# Recognition of an acyl carrier protein by an antibody Fv

The target is an acyl carrier protein from Aliiroseovarius.

Target sequence: MTSISDQLRQFIAEETGMSDDEFQNDTQLFSEGYIDSFTMTAVVAFIEETYEVDIPQSEITLENFDTIDNMTAFITRAKG

Starting Fv, with each chain numbered sequentially: VH: QVQLQQSGAELMKPGASVKISCKATGYDSDVDESAWVKQRPGHGLEWIGEIDNLFALPNYNEKFKGKATFTADTSSNTAYMQLSSLTSEDSAVYYCARSELDLRGYAYWGQGTTLTVSS VL: DIQMTQTTSSLSASLGDRVTISCRASQDIRRYLNWYQQKPDGTVKLLIYYAKDLQSGVPSRFSGSGSGTDYSLTISNLEQEDIATYFCQQSRRRPRTFGGGTKLEIK

Computed backbone of the complex, before any changes:
């Protein structure tokens, strides 16, 4: 089974054209400029669709979304 | 029909600080990104940074960290850029610009604010 | 940072001509390339986004093309109001860098 982290990595790599070795699960993707708000919007939509969660605007924060590790933790909490 | 109106020209001395405003009017129903751009006479355009609509946090070009500070007043739809520790290299025209949601281009531009720094 | 290069800094053409302005990125920008027009009075306007998509209200005589690192703006049937400086900009990554500009004159 592909992990949440692996699915997120695959989506982000496809969306941005980055190779798998350009970033790690703890890379601050938004803060360090690897992705922007347009890419992040696509990531949020991917998460909502793939994991069947609703993400309220108040939860779209750097604490929850700046790294793949942050996103994984958020998804795990949101799924219960 | 978003329109961006910037504050007027500024004449400043070295070492001072200045705050340039950018007021948005018109239909502003969607979240968008606000950006600031520098143009020195006879030079190209230089991206200073932006504040995005997802996290409402500034992202500065490394070249302008410590020089520029972005703030906003949502009640008046006004964005601000403060430039500190002014030098003659800060003499330029400064533009504010805004994107629309899901468009990676600046669809709206202010008229420019001329800053002159001289001793 | 992604460097954007417009090797032609100025260009002179006649009314009715077709002109092409080139822009090169230092790395693949995946068509996240915008074109702006700056009139002599300083007014700046978005012409093209995503390499080829025409912004609302922009005449169809403006078109964009390219992929990867090489992009161009074409202006067909040149008109007097097209006197301006044209800047490319990449929007793939921050900082969202601009090219040095190409000044277009009619003569």
């Amino acid at each position: 089974m592909t992990s949440i982290s692996d699915q997120l990595r695959q989506f982000i790599a496809e969306e941005t054209g980055m190779s798998d070795d350009e970033f790690q699960n703890d890379t601050q993707l938004f803060s360090e400029g690897y992705i922007d708000s347009f890419t992040m919007t696509a990531v949020v939509a991917f998460i909502e669709e793939t994991y069947e969660v609703d993400i309220p605007q108040s939860e779209i924060t750097l604490e929850n979304f700046d790294t793949i590790d942050n996103m994984t933790a958020f998804i795990t909490r949101a799924k219960g | 029909q978003v329109q961006l109106q910037q504050s007027g020209a500024e004449l400043m001395k070295p070492g001072a600080s200045v705050k340039i405003s950018c007021k948005a009017t018109g239909y502003d129903s969607d979240v968008d990104e606000s950006a600031w751009v520098k143009q020195r006479p006879g030079h190209g355009l230089e991206w200073i940074g932006e504040i995005d609509n997802l996290f409402a946090l500034p992202n500065y070009n490394e070249k302008f960290k410590g020089k520029a500070t972005f703030t906003a007043d949502t009640s008046s739809n006004t964005a601000y850029m403060q430039l500190s520790s002014l030098t003659s290299e800060d003499s330029a025209v400064y533009y504010c610009a805004r994107s629309e949601l899901d468009l990676r281009g600046y669809a709206y531009w202010g008229q420019g604010t001329t800053l002159t720094v001289s001793s | 940072d992604i460097q954007m290069t417009q090797t032609t800094s100025s260009l002179s053409a006649s009314l009715g001509d077709r002109v092409t302005i080139s822009c090169r990125a230092s790395q693949d920008i995946r068509r996240y390339l915008n074109w702006y027009q700056q009139k002599p009075d300083g007014t700046v306007k978005l012409l093209i986004y995503y390499a080829k998509d025409l912004q609302s209200g922009v005449p169809s005589r403006f078109s964009g093309s390219g992929s990867g690192t090489d992009y161009s703006l074409t202006i067909s049937n040149l008109e007097q109001e097209d006197i301006a400086t044209y800047f490319c900009q990449q929007s793939r990554r921050r900082p969202r860098t601009f090219g040095g500009g190409t000044k277009l004159e009619i003569k």

All structures here are computed, and every statement about binding is a prediction drawn from a modeled interface, not a measurement.

## Candidate 1: VH D52S/VL R93G

The pair VH D52S/VL R93G is expected to reduce affinity relative to the starting design. In that design, VH Asp52 in CDR-H2 rests against target Phe30, and VL Arg93 in CDR-L3 forms a salt bridge with target Glu22. The candidate cannot be placed reliably on the target, so its contacts are unknown. Glycine cannot supply the charge pair and serine offers less surface, but either edit could be responsible. The starting design remains the incumbent.

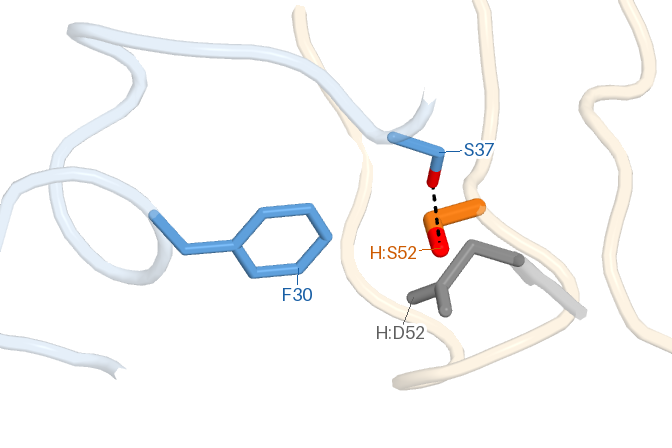
VH D52S near target Phe30 and Ser37, with the old side chain in gray, the new one in orange and target residues in blue. Throughout, dashed lines are the polar contacts of just the one model drawn; only those that persist from model to model count as bonds in the text.

## Candidate 2: VH L57V/VL R94Y

Together, VH L57V/VL R94Y are expected to enhance affinity. In CDR-H2, Leu57 lies against target Leu62, whereas the shorter valine meets target Phe30. In CDR-L3, Arg94 touches target Phe30 and hydrogen-bonds to the target backbone at Phe30 and Ile35; tyrosine instead lies over target Gly33 and Asp36. VH Leu54 also loses contact with target Ser37.

Glycine leaves the backbone exposed, so a flat ring plausibly fits this loop well, although the two edits cannot be credited separately. Both enter the new incumbent.

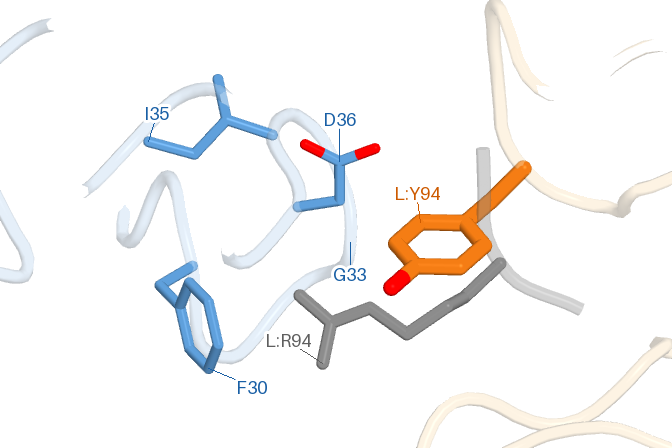
VL R94Y with target Phe30, Gly33, Ile35 and Asp36.

## Candidate 3: VL Y94F

With VL Y94F, affinity is expected to stay about the same. Phenylalanine covers target Gly33 and Asp36 just as tyrosine does, suggesting that the hydroxyl adds little to what the ring provides. The incumbent keeps Tyr94.

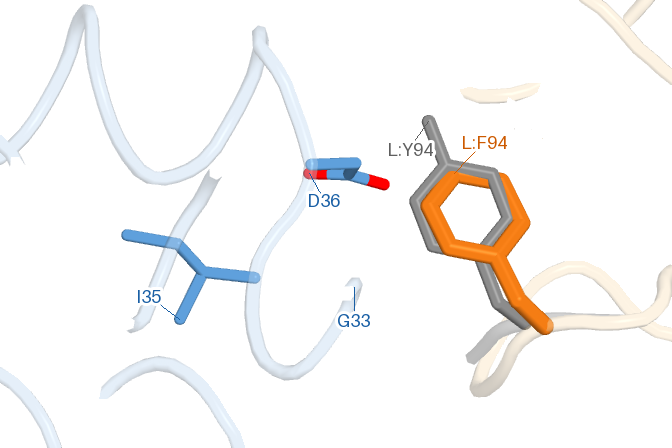
VL Y94F beside target Gly33, Ile35 and Asp36.

## Candidate 4: VH S99T

VH S99T is expected to leave affinity essentially unchanged. Ser99 in CDR-H3 only grazes target Phe38, while threonine, with its extra methyl group, settles against the ring. VL Arg92 also gains a hydrogen bond to the backbone of target Gly17. These additions apparently count for little, and the edit is not kept.

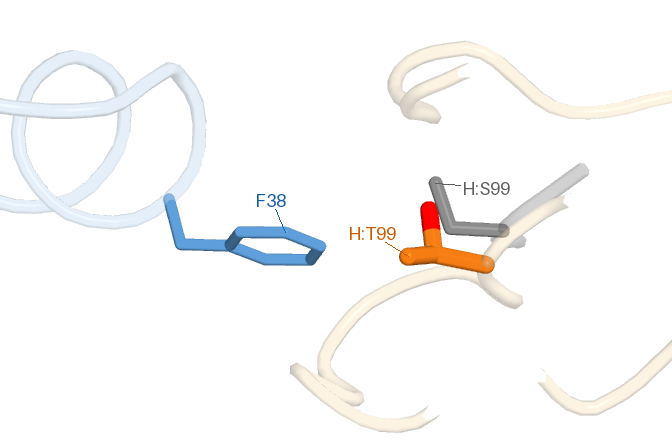
VH S99T next to target Phe38.

## Candidate 5: VH L103N

Enhanced affinity is expected from VH L103N. Leucine and asparagine at this CDR-H3 position both only brush target Phe38, so the local contacts do not explain the gain. Elsewhere, VH Leu54 returns to target Ser37. A polar side chain may better suit a position that the target hardly buries. Asn103 joins the incumbent.

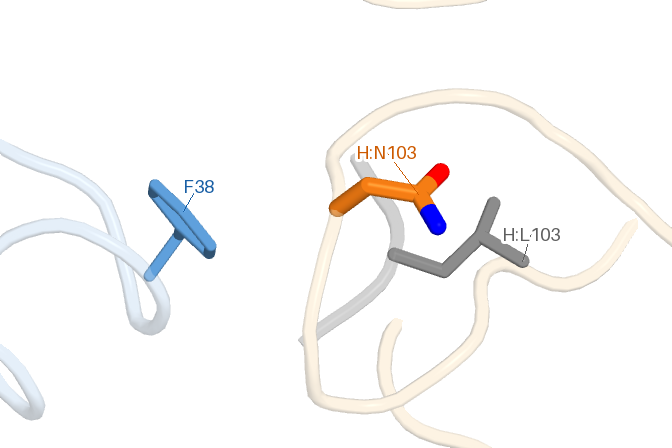
VH L103N near target Phe38.

## Candidate 6: VH S99T/E100T

The double edit VH S99T/E100T is expected to enhance affinity. Neither Ser99 nor Glu100 keeps a consistent contact with the target; afterward, Thr99 lies against target Phe38 and Thr100 skims it. Removing a carboxylate may also help near an acidic target. S99T alone made little difference earlier, which hints at a role for E100T, but that comparison predates Asn103. Both threonines are carried forward.

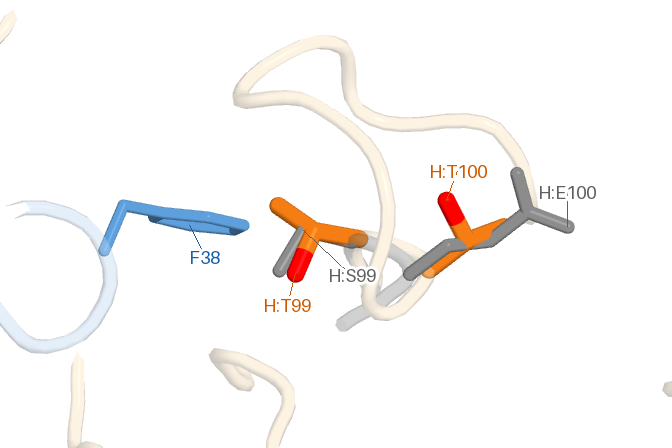
VH S99T/E100T with target Phe38.

## Candidate 7: VH E33L/R104K

VH E33L/R104K is expected to reduce affinity sharply. In the incumbent, Glu33 in CDR-H1 hydrogen-bonds to target Ser37 and touches target Phe38. Arg104 in CDR-H3 forms a salt bridge with target Asp36, lies against target Phe38 and hydrogen-bonds to target Thr39.

No dependable binding geometry emerges for the candidate. Leucine has no side-chain hydrogen-bonding group, and lysine keeps the charge but lacks the flat guanidinium that can engage several neighbors at once. Either loss could matter, and the incumbent stands.

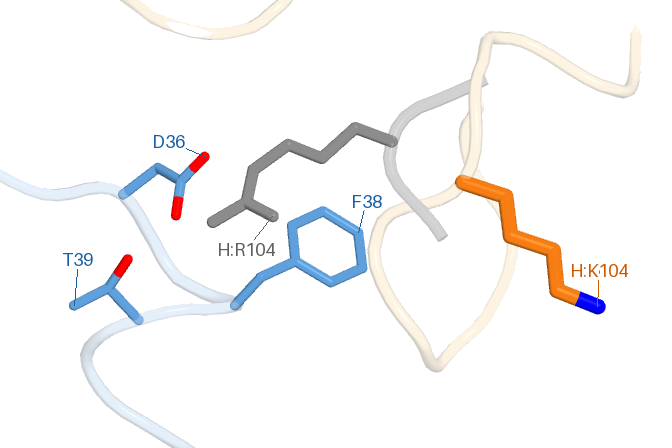
VH R104K with target Asp36, Phe38 and Thr39, the variant laid onto the earlier design's pose.

## Candidate 8: VL R92N

VL R92N is expected to enhance affinity. Arg92 in CDR-L3 hydrogen-bonds to the target backbone at Thr16 and Gly17, whereas asparagine only just reaches Thr16. VL Arg30 shifts a backbone hydrogen bond from target Glu14 to Glu15. VH Glu33 loses its contact with target Phe38, and VH Leu54 its contact with target Ser37.

These changes do not account for the gain. One possibility is that thinning the crowded arginines of the VL loops relieves repulsion among them. The incumbent takes Asn92.

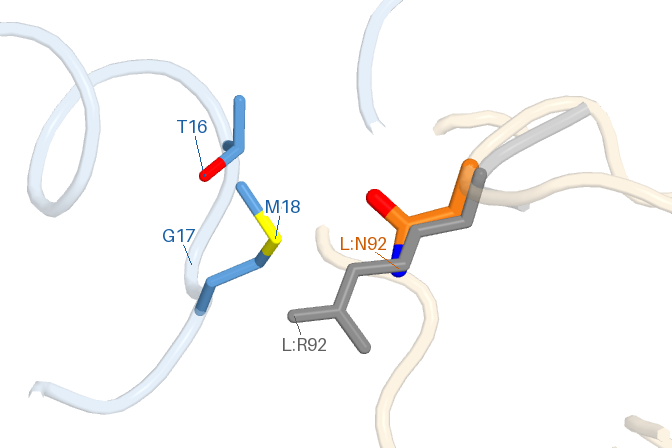
VL R92N near target Thr16, Gly17 and Met18.

## Candidate 9: VH E33L/VL Y94N

Reduced affinity is expected for VH E33L/VL Y94N. VH Glu33 hydrogen-bonds to the side chain and backbone of target Ser37, which leucine scarcely touches. VL Asn94 makes only glancing contact with target Gly33, where tyrosine covers both Gly33 and Asp36.

VH Asp52 and Leu54 now meet target Ser37, but the charges around target Asp36 look less favorable: its salt bridge with VL Arg96 is lost, and acidic VH Glu50 comes close. Neither edit is kept.

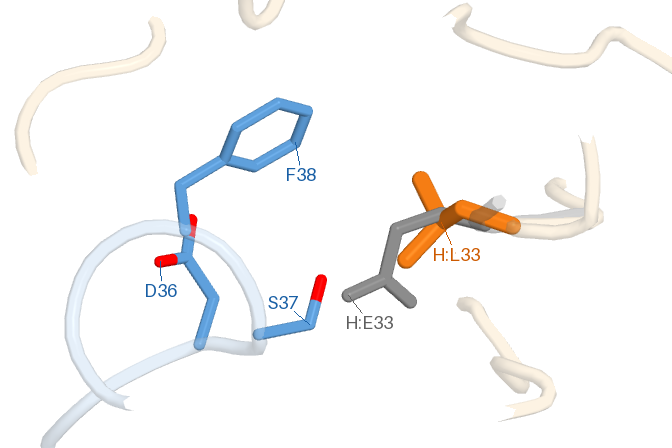
VH E33L with target Asp36, Ser37 and Phe38.

## Candidate 10: VL Y94N

On its own, VL Y94N is expected to reduce affinity greatly. Asparagine again gives up the ring's coverage of target Gly33 and Asp36. VH Thr99 leaves target Phe38, and VH Glu33 moves against target Ser37, near the like charge of target Asp36. A new hydrogen bond from VL Arg93 to the backbone of target Gly17 does not appear to compensate.

Since phenylalanine is tolerated, the ring is probably what matters. The milder loss in Candidate 9 also cautions against treating VH Glu33 as indispensable. Tyr94 stays.

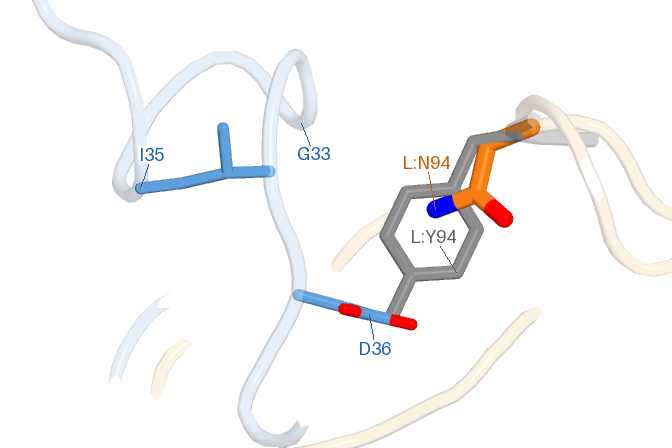
VL Y94N beside target Gly33, Ile35 and Asp36.

## Candidate 11: VH T99S/T100E

The reversion VH T99S/T100E is expected to have little effect on affinity. Both positions lose their contact with target Phe38, while VL Tyr32 gains one, and VH Glu33 loses its hydrogen bond to the backbone of target Ser37. The tyrosine may stand in for the threonines, whose earlier benefit seems to depend on context. The incumbent retains them.

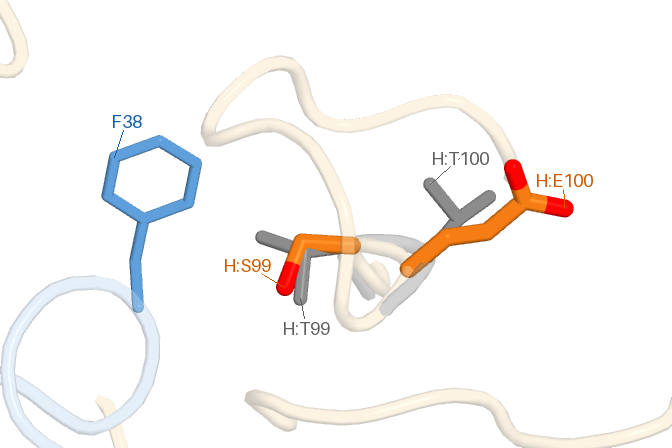
VH T99S/T100E near target Phe38.

## Candidate 12: VH S34L/VL S91V

In combination, VH S34L/VL S91V are expected to enhance affinity. Neither position, in CDR-H1 and CDR-L3 respectively, has a lasting target contact before or after. VH Leu54 regains target Ser37, while VH Glu33 loses its hydrogen bond to that residue's backbone.

The contacts offer no clear explanation. Larger nonpolar side chains might fill space within the Fv and steady the binding loops. Both edits pass into the incumbent.

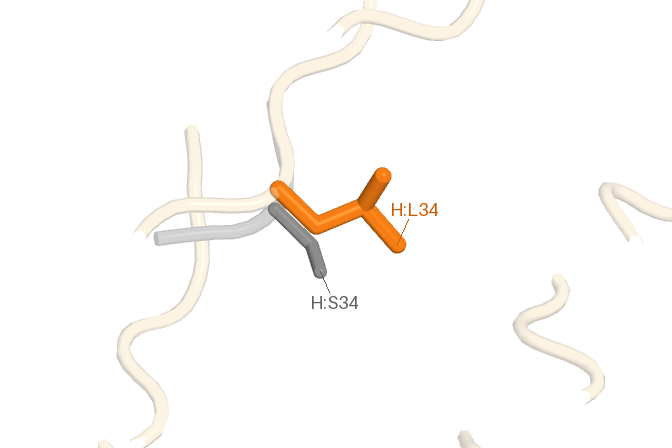
VH S34L, with no target residue close enough to be drawn.

## Candidate 13: VH D52I

VH D52I is expected to reduce affinity. Isoleucine keeps aspartate's contact with target Phe30 and adds target Ser37, but its neighbors give way: VH Leu54 leaves Ser37 and VH Val57 leaves Phe30. VH Glu33 approaches the like-charged target Asp36, even as it and VL Arg93 gain backbone hydrogen bonds to target Ser37 and Gly17, respectively.

Aspartate may help shape CDR-H2 in a way that a branched hydrocarbon cannot. The incumbent keeps Asp52.

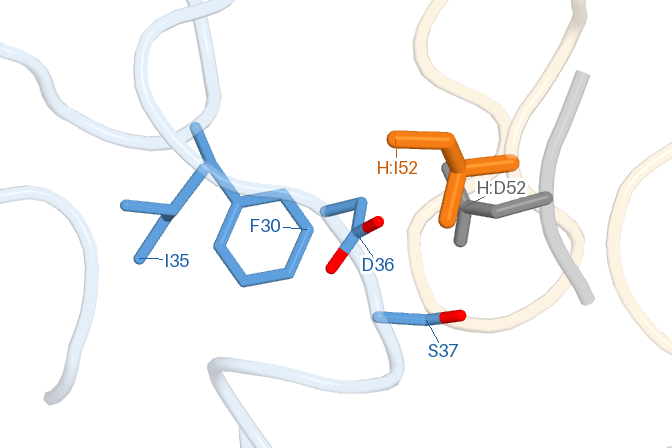
VH D52I among target Phe30, Ile35, Asp36 and Ser37.

## Candidate 14: VH D52Y/VL Y94W

A large reduction in affinity is expected from VH D52Y/VL Y94W. VH Tyr52 contacts target Asp36 in place of Phe30, while VL Trp94 preserves the contacts with target Gly33 and Asp36. As with Ile52, VH Leu54 and Val57 lose target Ser37 and Phe30, and VH Glu33 nears target Asp36.

The repeated pattern casts suspicion on position 52, though tryptophan's bulk may contribute. The incumbent is unchanged.

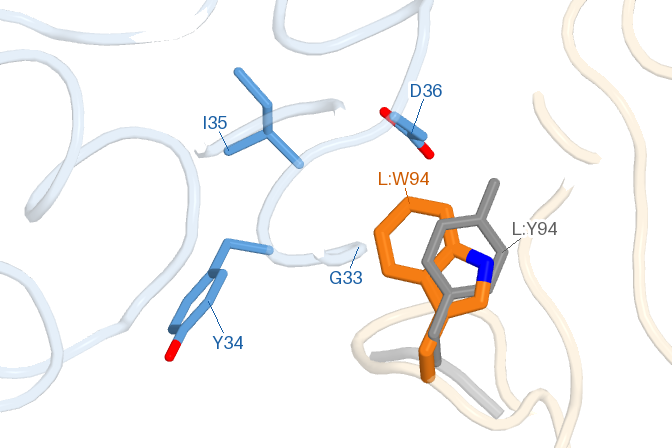
VL Y94W with target Gly33, Tyr34, Ile35 and Asp36.

## Candidate 15: VH D32I

Affinity is expected to hold roughly steady with VH D32I. This CDR-H1 edit trades a hydrogen bond to target Ser37 for nonpolar contact with target Phe38, and VH Glu33 regains its hydrogen bond to the Ser37 backbone. The exchange appears even, and Asp32 is retained.

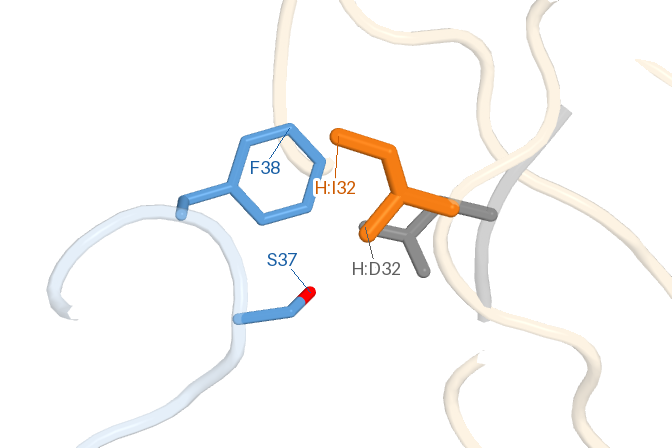
VH D32I beside target Ser37 and Phe38.

## Candidate 16: VH V57P

VH V57P is expected to reduce affinity substantially. Valine rests on target Phe30, but proline meets target Ser31 instead. VH Leu54 moves onto target Phe30, VH Asp52 touches target Ser37, and VH Glu33 again nears target Asp36. Proline restricts the backbone and lacks an amide hydrogen, so it may distort a CDR-H2 loop that accommodates leucine or valine. Val57 stays.

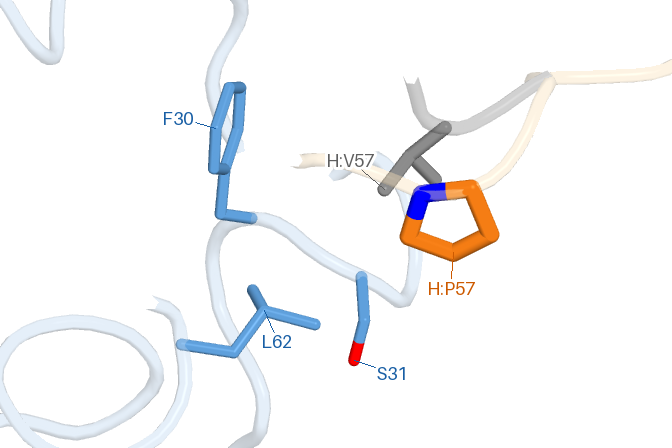
VH V57P with target Phe30, Ser31 and Leu62.

## What the target asks of a binder

The best design is Candidate 12, which carries VH S34L/L57V/S99T/E100T/L103N and VL S91V/R92N/R94Y. Its interface is modeled with confidence, and it is expected to bind far more strongly than the starting Fv.

Final sequence: VH: QVQLQQSGAELMKPGASVKISCKATGYDSDVDELAWVKQRPGHGLEWIGEIDNLFAVPNYNEKFKGKATFTADTSSNTAYMQLSSLTSEDSAVYYCARTTLDNRGYAYWGQGTTLTVSS VL: DIQMTQTTSSLSASLGDRVTISCRASQDIRRYLNWYQQKPDGTVKLLIYYAKDLQSGVPSRFSGSGSGTDYSLTISNLEQEDIATYFCQQVNRYPRTFGGGTKLEIK

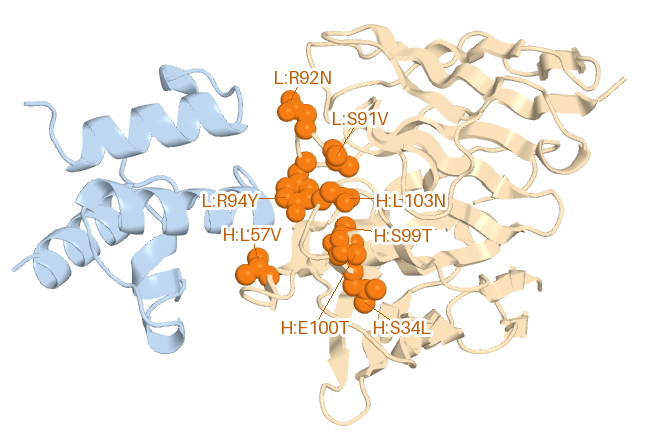
The final complex, with the target in pale blue, the binder in pale orange and side chains that differ from the start as orange spheres.

The predictions favor nonpolar side chains in CDR-H2. VH Phe55 spans target Phe30, Met40, Ile60, Thr61 and Leu62, flanked by VH Leu54 on target Ser37 and Met40 and VH Val57 on target Phe30. They also favor aspartate at VH 52 and a tyrosine or phenylalanine ring at VL 94, over target Gly33 and Asp36.

Positive charge meets the target's acids: VH Arg104 and VL Arg96 pair with Asp36, and VL Arg93 with Glu22. VL Arg30 hydrogen-bonds to the target backbone at Glu15 and Thr16. None of these arginines is edited alone, so their importance is inferred mainly from contacts. VH Asp32 and Glu33 hydrogen-bond to target Ser37 and VH Thr99 touches target Phe38, though positions 32 and 99 tolerate alternatives.

At the margins, the models prefer asparagine at VH 103 and VL 92, and the nonpolar pair VH Leu34 and VL Val91. They argue against a small polar residue at VL 94, proline at VH 57 and bulky hydrophobic replacements at VH 52. They also discourage any shift that brings a binder carboxylate close to target Asp36, a recurring feature of candidates predicted to bind more weakly.